User: The target is ribonuclease VapC from Opitutae.

Target sequence: MKYLLDTHAAVWALEESPHLSPRVRDLILDRSPADFVIADVTILEVACLIRSSRLPRKEDPVARLEKLCALFLPVRITTQIAWRAASLDWAHRDPADRLICATALEHDLILVTRARKITEWGAVPVFIVFYVKKFSLCFASH

Starting binder: GARELYRRALEEFGSEGLSYKAARQNFKNLLRYARKRPGDPEMREMAAFLERVLAAMDENPDPAFYLN

Here is the predicted structure of the unmutated complex.
């Protein structure tokens, strides 16, 4: 267990999106699935993205979430992770970003992200995904 | 040279577009991560590379030196 995918990276990996950088794609292809995890909050965030997308009714949304969790082991929000998230010396208040970073810190993981708030904060080792692209179209492709 | 090592590190860790400060901090974070895993050959290679990158950056600490 070496890498934590943020929500955008998890979606792009699940959908094999061209928005993944070649470096991240190569990283995922060269590794055991056991090397990659997601935070529990990412499941909720992906559910919200599925809800907000105009997806074909080819697949039940819960079944899509089950596929996500089958690809990437979800790491639980423990009491230690919750306390760390609340206590981060970081002005950024978004609970999902704080929980994702706290999970990375507590489990000593490299965070796969392009979130500038995270990369400029500099507390977590990162592997960067992409420069800006319109994110809302990721789910529409399949 | 130092510019080349910096550019190669940015590419290796997908870090193009980071400010100099953010990139330097990330290289330090990754070096710390790799040093905790001395039994992993890939992590040893990563640590050796990042040590070279950070040493070169310390010798040339002006962020403007790394601008294109």
């Amino acid at each position: 267990m070496k890498y934590l995918l943020d929500t955008h990276a998890a979606v792009w990996a699940l959908e094999e999106s061209p928005h993944l950088s070649p470096r991240v794609r190569d990283l995922i292809l060269d590794r055991s699935p056991a090397d990659f995890v997601i935070a529990d909050v990412t499941i909720l965030e992906v559910a919200c993205l599925i809800r907000s997308s105009r997806l074909p009714r080819k697949e039940d949304p819960v079944a899509r979430l089950e596929k996500l969790c089958a690809l990437f082991l979800p790491v639980r929000i423990t009491t230690q992770i919750a306390w760390r998230a609340a206590s981060l010396d970081w002005a950024h208040r978004d609970p999902a970003d704080r929980l994702i970073c706290a999970t990375a810190l507590e489990h000593d993981l490299i965070l796969v992200t392009r979130a500038r708030k995270i990369t400029e904060w500099g507390a977590v080792p990162v592997f960067i995904v992409f420069y800006v692209k319109k994110f809302s179209l990721c789910f529409a492709s399949h | 040279g130092a510019r080349e090592l910096y550019r190669r590190a940015l590419e290796e860790f997908g870090s193009e577009g980071l400010s100099y400060k953010a990139a330097r901090q990330n290289f330090k974070n990754l070096l710390r991560y790799a040093r905790k895993r001395p039994g992993d050959p890939e992590m040893r290679e990563m640590a050796a590379f990042l040590e070279r990158v950070l040493a070169a950056m310390d010798e040339n600490p002006d962020p403007a030196f790394y601008l294109n």

Model: Every structure and every effect on binding here is a computed prediction, not a measurement.

User: Does the binder's A22P mutation gain or lose affinity?

Model: It is predicted to gain affinity and becomes the baseline. In helix 2, A22 grazes the target's T119 and E120, while proline grazes only T119. These contacts don't explain the gain, though proline may stiffen the local backbone.

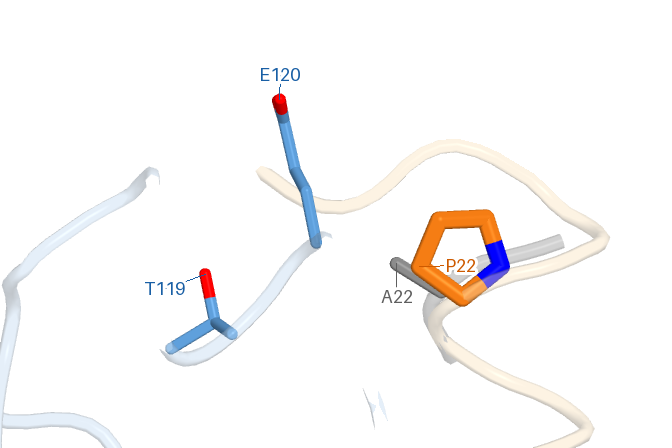
A22P near T119 and E120, with the old side chain gray, the new one orange and target residues blue. These views use one predicted model apiece and draw its polar contacts as dashes; the text follows the consensus of the predictions, so the two can differ.

User: Does a variant with L18M, N26I and E42Q bind less well?

Model: Yes, far less well in the prediction, so the baseline stays. In the baseline, loop residue L18 rests against the target's T119 and I128, N26 hydrogen-bonds to its V126 backbone, and E42 forms a salt bridge with its R31. Isoleucine's side chain cannot hydrogen-bond and glutamine lacks charge, but the variant has no reliable placement and no single mutation can be blamed.

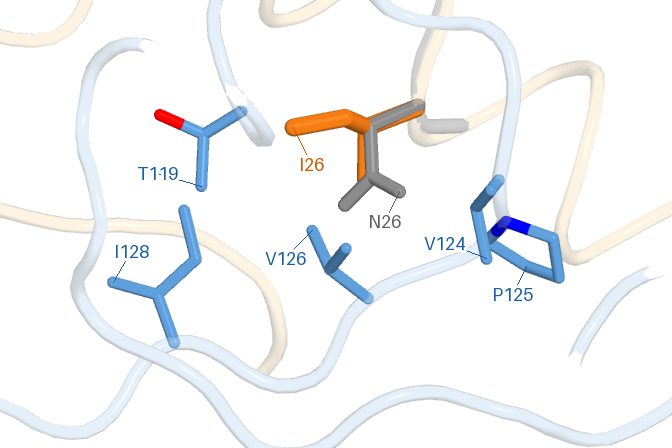
N26I laid onto the baseline pose, near target T119, V124, P125, V126 and I128.

User: Does L30I leave affinity intact?

Model: No, predicted affinity drops sharply, and leucine stays. From helix 2, L30 lies against the target's I110 and P125, whereas isoleucine meets only P125. Branching closer to the backbone probably costs it the reach to I110.

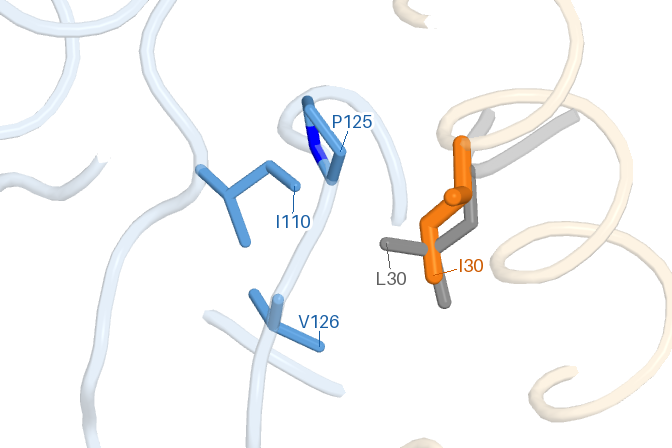
L30I with target I110, P125 and V126.

User: After L30F, how well does the binder bind?

Model: Probably about as well as before, so the baseline stands. The ring keeps the target's I110 and P125 and adds V126. Binder N29 gains a hydrogen bond to the target's V124 backbone, but binder Y33 loses contact with L109 and R37 loses its bond to D108's backbone. These changes may cancel out.

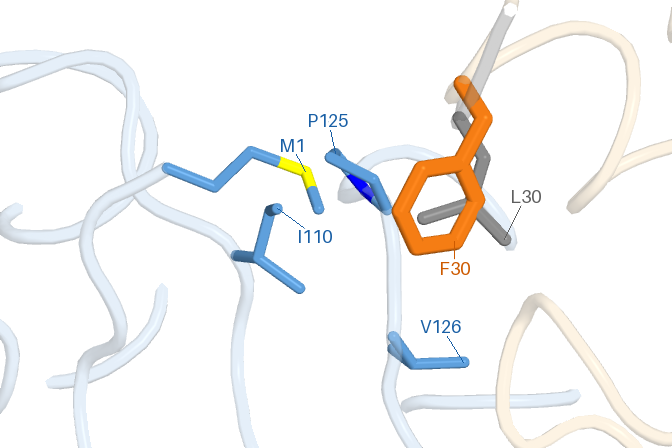
L30F with target M1, I110, P125 and V126.

User: Would L30A lose grip on the target?

Model: Yes, its modelled grip loosens greatly, with no dependable pose, and it is dropped. Alanine is presumably too short to cover the target's I110 and P125, as both leucine and phenylalanine do.

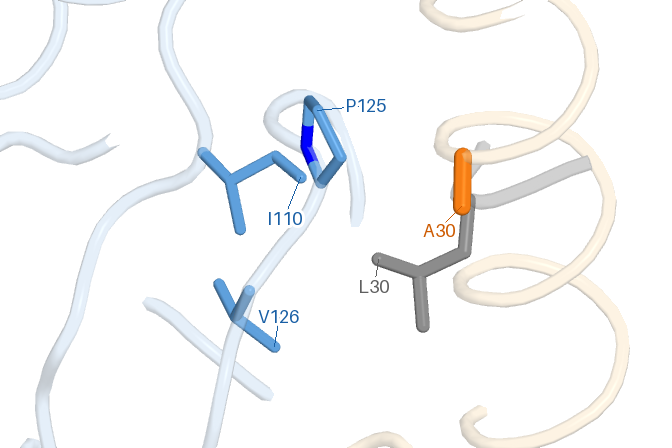
L30A with target I110, P125 and V126.

User: What does Y33L do to binding?

Model: It strengthens predicted binding and joins A22P in the baseline. In helix 2, Y33 hydrogen-bonds to the target's K2 backbone and contacts D108, L109 and I110. Leucine contacts D108 and P125 instead, and binder R37 loses its hydrogen bond and salt bridge to D108. The contacts don't explain the gain well, though a compact hydrophobic side chain may fit more easily beside P125.

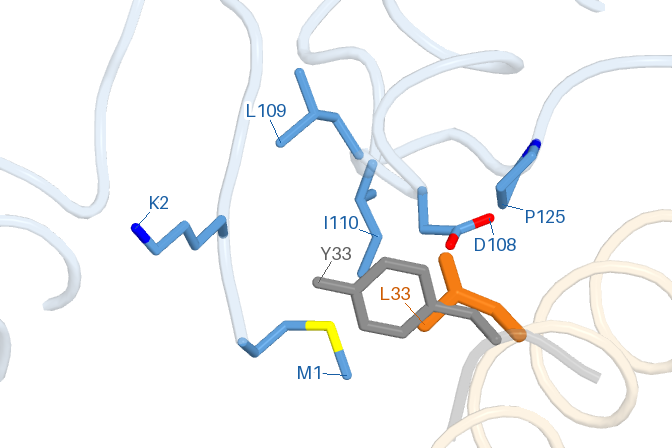
Y33L with target M1, K2, D108, L109, I110 and P125.

User: Do G14A, L18Y and L33S together gain or lose affinity?

Model: They lose a great deal of predicted affinity and are not kept. The backbone hydrogen bond between loop residue G14 and the target's I128 disappears. Y18 keeps the target's T119 but loses I128, and S33 keeps P125 but loses D108. The binder shifts, giving up E11's backbone bond to target R23. New contacts with the target's R114, M1 and K2 apparently don't compensate, and the mutations' effects can't be separated.

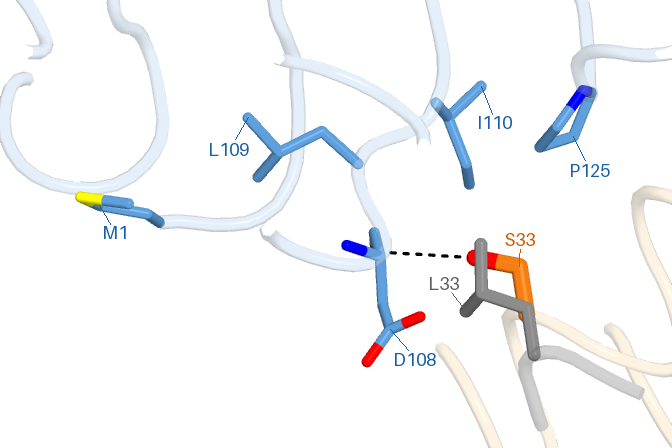
L33S with target M1, D108, L109, I110 and P125.

User: Does a variant with G14D, L33K and M46F bind less well?

Model: Yes, it is expected to bind far less well and is discarded. It has no trustworthy pose. Charges replace G14, which pairs with the target's I128, and L33, which touches its D108 and P125. A rigid ring replaces helix 3's M46, which contacts target M1. Any of these could be responsible.

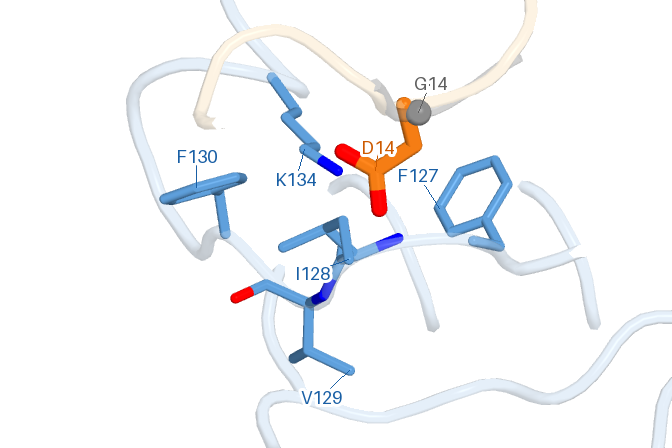
G14D laid onto the baseline pose, near target F127, I128, V129, F130 and K134.

User: Does G14E alone leave affinity intact?

Model: No, computed affinity drops, so glycine stays. Glutamate finds no lasting partner, and the backbone bonds to the target's I128 and R23 are lost as the binder shifts. Helix 1 picks up the target's F130 and C138, but binder R8 comes close to the like-charged target K133.

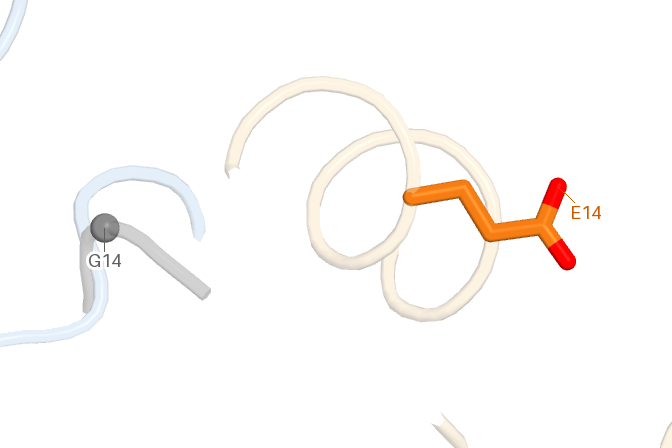
G14E, with the old binder laid onto the new pose and no target residue close enough to draw.

User: With L33 now in place, how well does L30F bind?

Model: Probably about as well as the baseline, which keeps L30. The ring again adds the target's V126 to I110 and P125. The pose shifts, and binder L33 trades P125 for I110. The extra bulk seems tolerated without being useful.

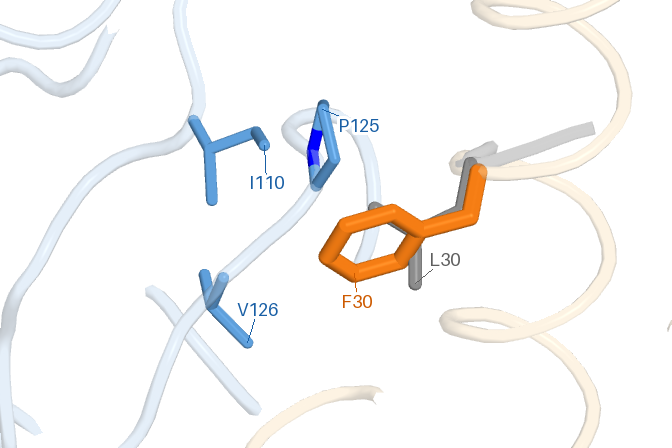
L30F with target I110, P125 and V126.

User: Would Q25E lose grip?

Model: Yes, its predicted grip loosens, so Q25 stays. Both side chains sit against the target's G122 from helix 2, and binder R37 even regains its hydrogen bond to D108's backbone. Contacts don't account for the loss, but an unpaired negative charge may be costly here.

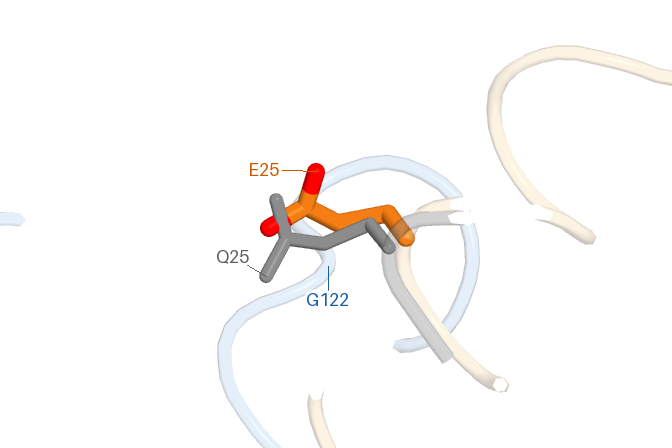
Q25E with target G122.

User: What does G14L do to binding?

Model: It weakens modelled binding and is not carried forward. The pose moves, the backbone bonds to the target's I128 and R23 vanish, and binder L18 leaves I128. Binder E16 gains a salt bridge to R23, and L33 reaches the target's L109 and I110. Since charged and hydrophobic replacements both hurt, this loop probably needs glycine's small size or backbone freedom.

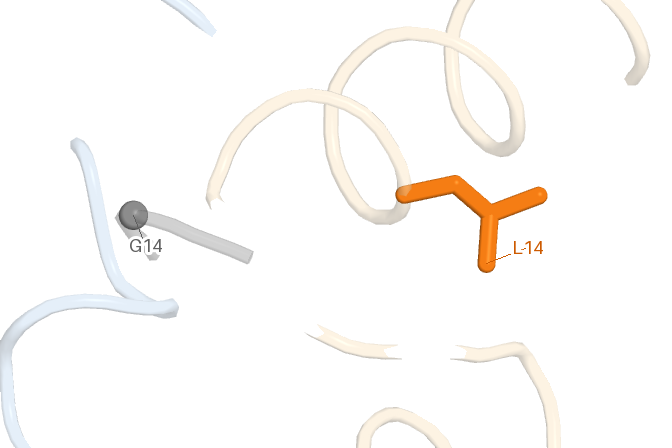
G14L, with the old binder laid onto the new pose and no target residue close enough to draw.

User: Do E11P, F13I and N26D together gain or lose affinity?

Model: They are predicted to lose heavily, with no convincing pose, and the baseline holds. Proline could distort helix 1, where E11 makes a backbone bond to the target's R23 and F13 brushes its V126 and F127. Aspartate's side chain cannot donate a hydrogen bond to V126's backbone as asparagine can. The culprit remains uncertain.

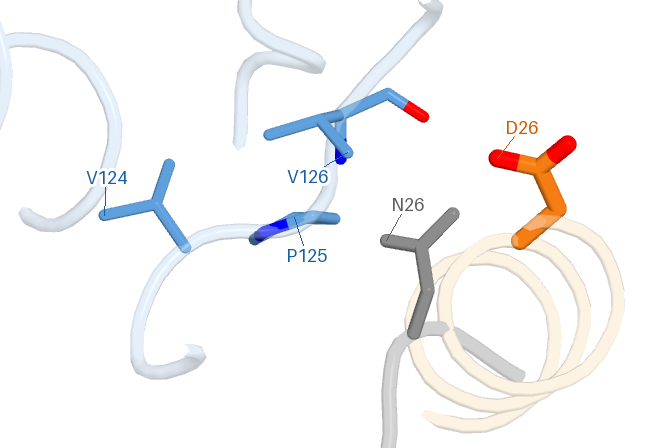
N26D laid onto the baseline pose, near target V124, P125 and V126.

User: Does a variant with E11R, F13H and F49L bind less well?

Model: No, it is predicted to bind better, and all three mutations enter the baseline. R11 keeps the backbone bond to the target's R23, H13 still only skims V126 and F127, and position 49 in helix 3 has no stable target contact either way. Elsewhere, binder L33 gains the target's L109 and I110, and R37 bonds to its M1 backbone. The benefit may be indirect, and no one mutation can take the credit.

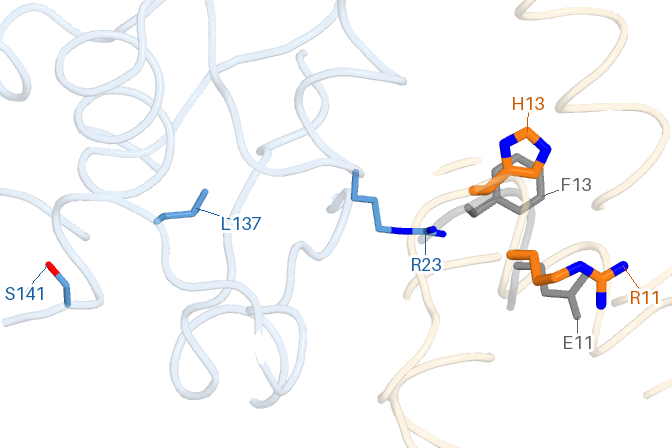
E11R and F13H with target R23, L137 and S141.

User: Does E16K leave affinity intact?

Model: Yes, predicted affinity is intact, and the baseline keeps E16. This loop residue gives up its salt bridge with the target's R23, and lysine only brushes I128 and F130. The bridge therefore seems dispensable.

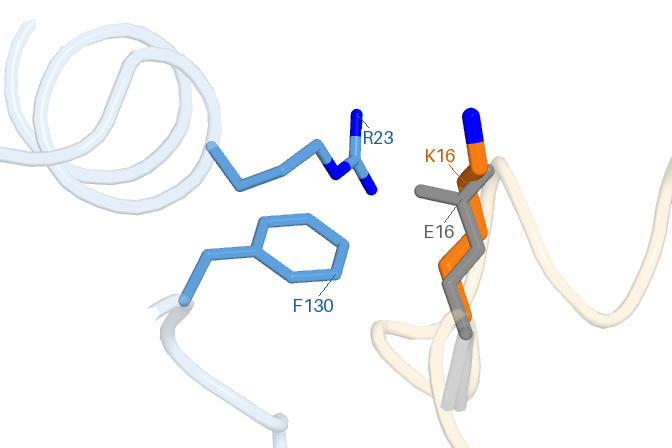
E16K with target R23 and F130.

User: After N29K, how well does the binder bind?

Model: Probably about as well as before, so N29 stays. From helix 2, lysine keeps the hydrogen bond to the target's G122 backbone and the contact with P125, swapping V124 for A123. Binder D40 and M46 gain contacts with the target's K2 and I110, while L18 and Q25 lose T119 and G122, perhaps an even trade.

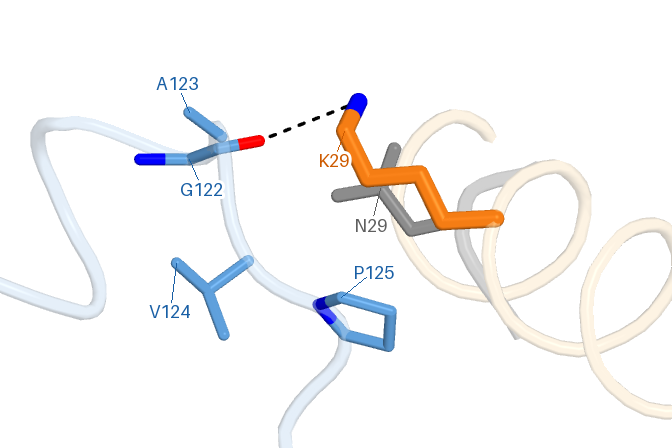
N29K with target G122, A123, V124 and P125.

User: Which design comes out best?

Model: The one carrying E11R, F13H, A22P, Y33L and F49L. It is predicted to bind far better than the start, with a confidently modelled interface.

Final binder: GARELYRRALREHGSEGLSYKPARQNFKNLLRLARKRPGDPEMREMAALLERVLAAMDENPDPAFYLN

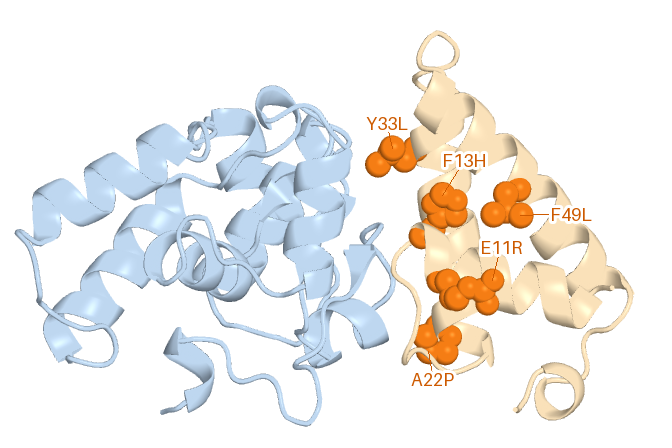
The final complex, with the target pale blue, the binder pale orange and side chains that differ from the start as orange spheres.

User: What does this target want from a binder?

Model: The predictions favor hydrophobic cover over the target's I110 and P125. That means leucine or phenylalanine at binder position 30, and leucine over tyrosine at 33. They also favor glycine at 14, pairing with the target's I128 backbone, neutral glutamine at 25 against G122, and proline at 22.

In the modelled interface, binder N26 and N29 hydrogen-bond to the target's V126 and G122 backbones, and L18 covers T119 and I128. Binder K36 pairs with target D108, while D40 and E42 pair with K2 and R31. Of these binder positions, only 29 is tested alone, and it accepts lysine, as does 16.

The predictions argue against isoleucine or alanine at 30, glutamate at 25, and replacing G14.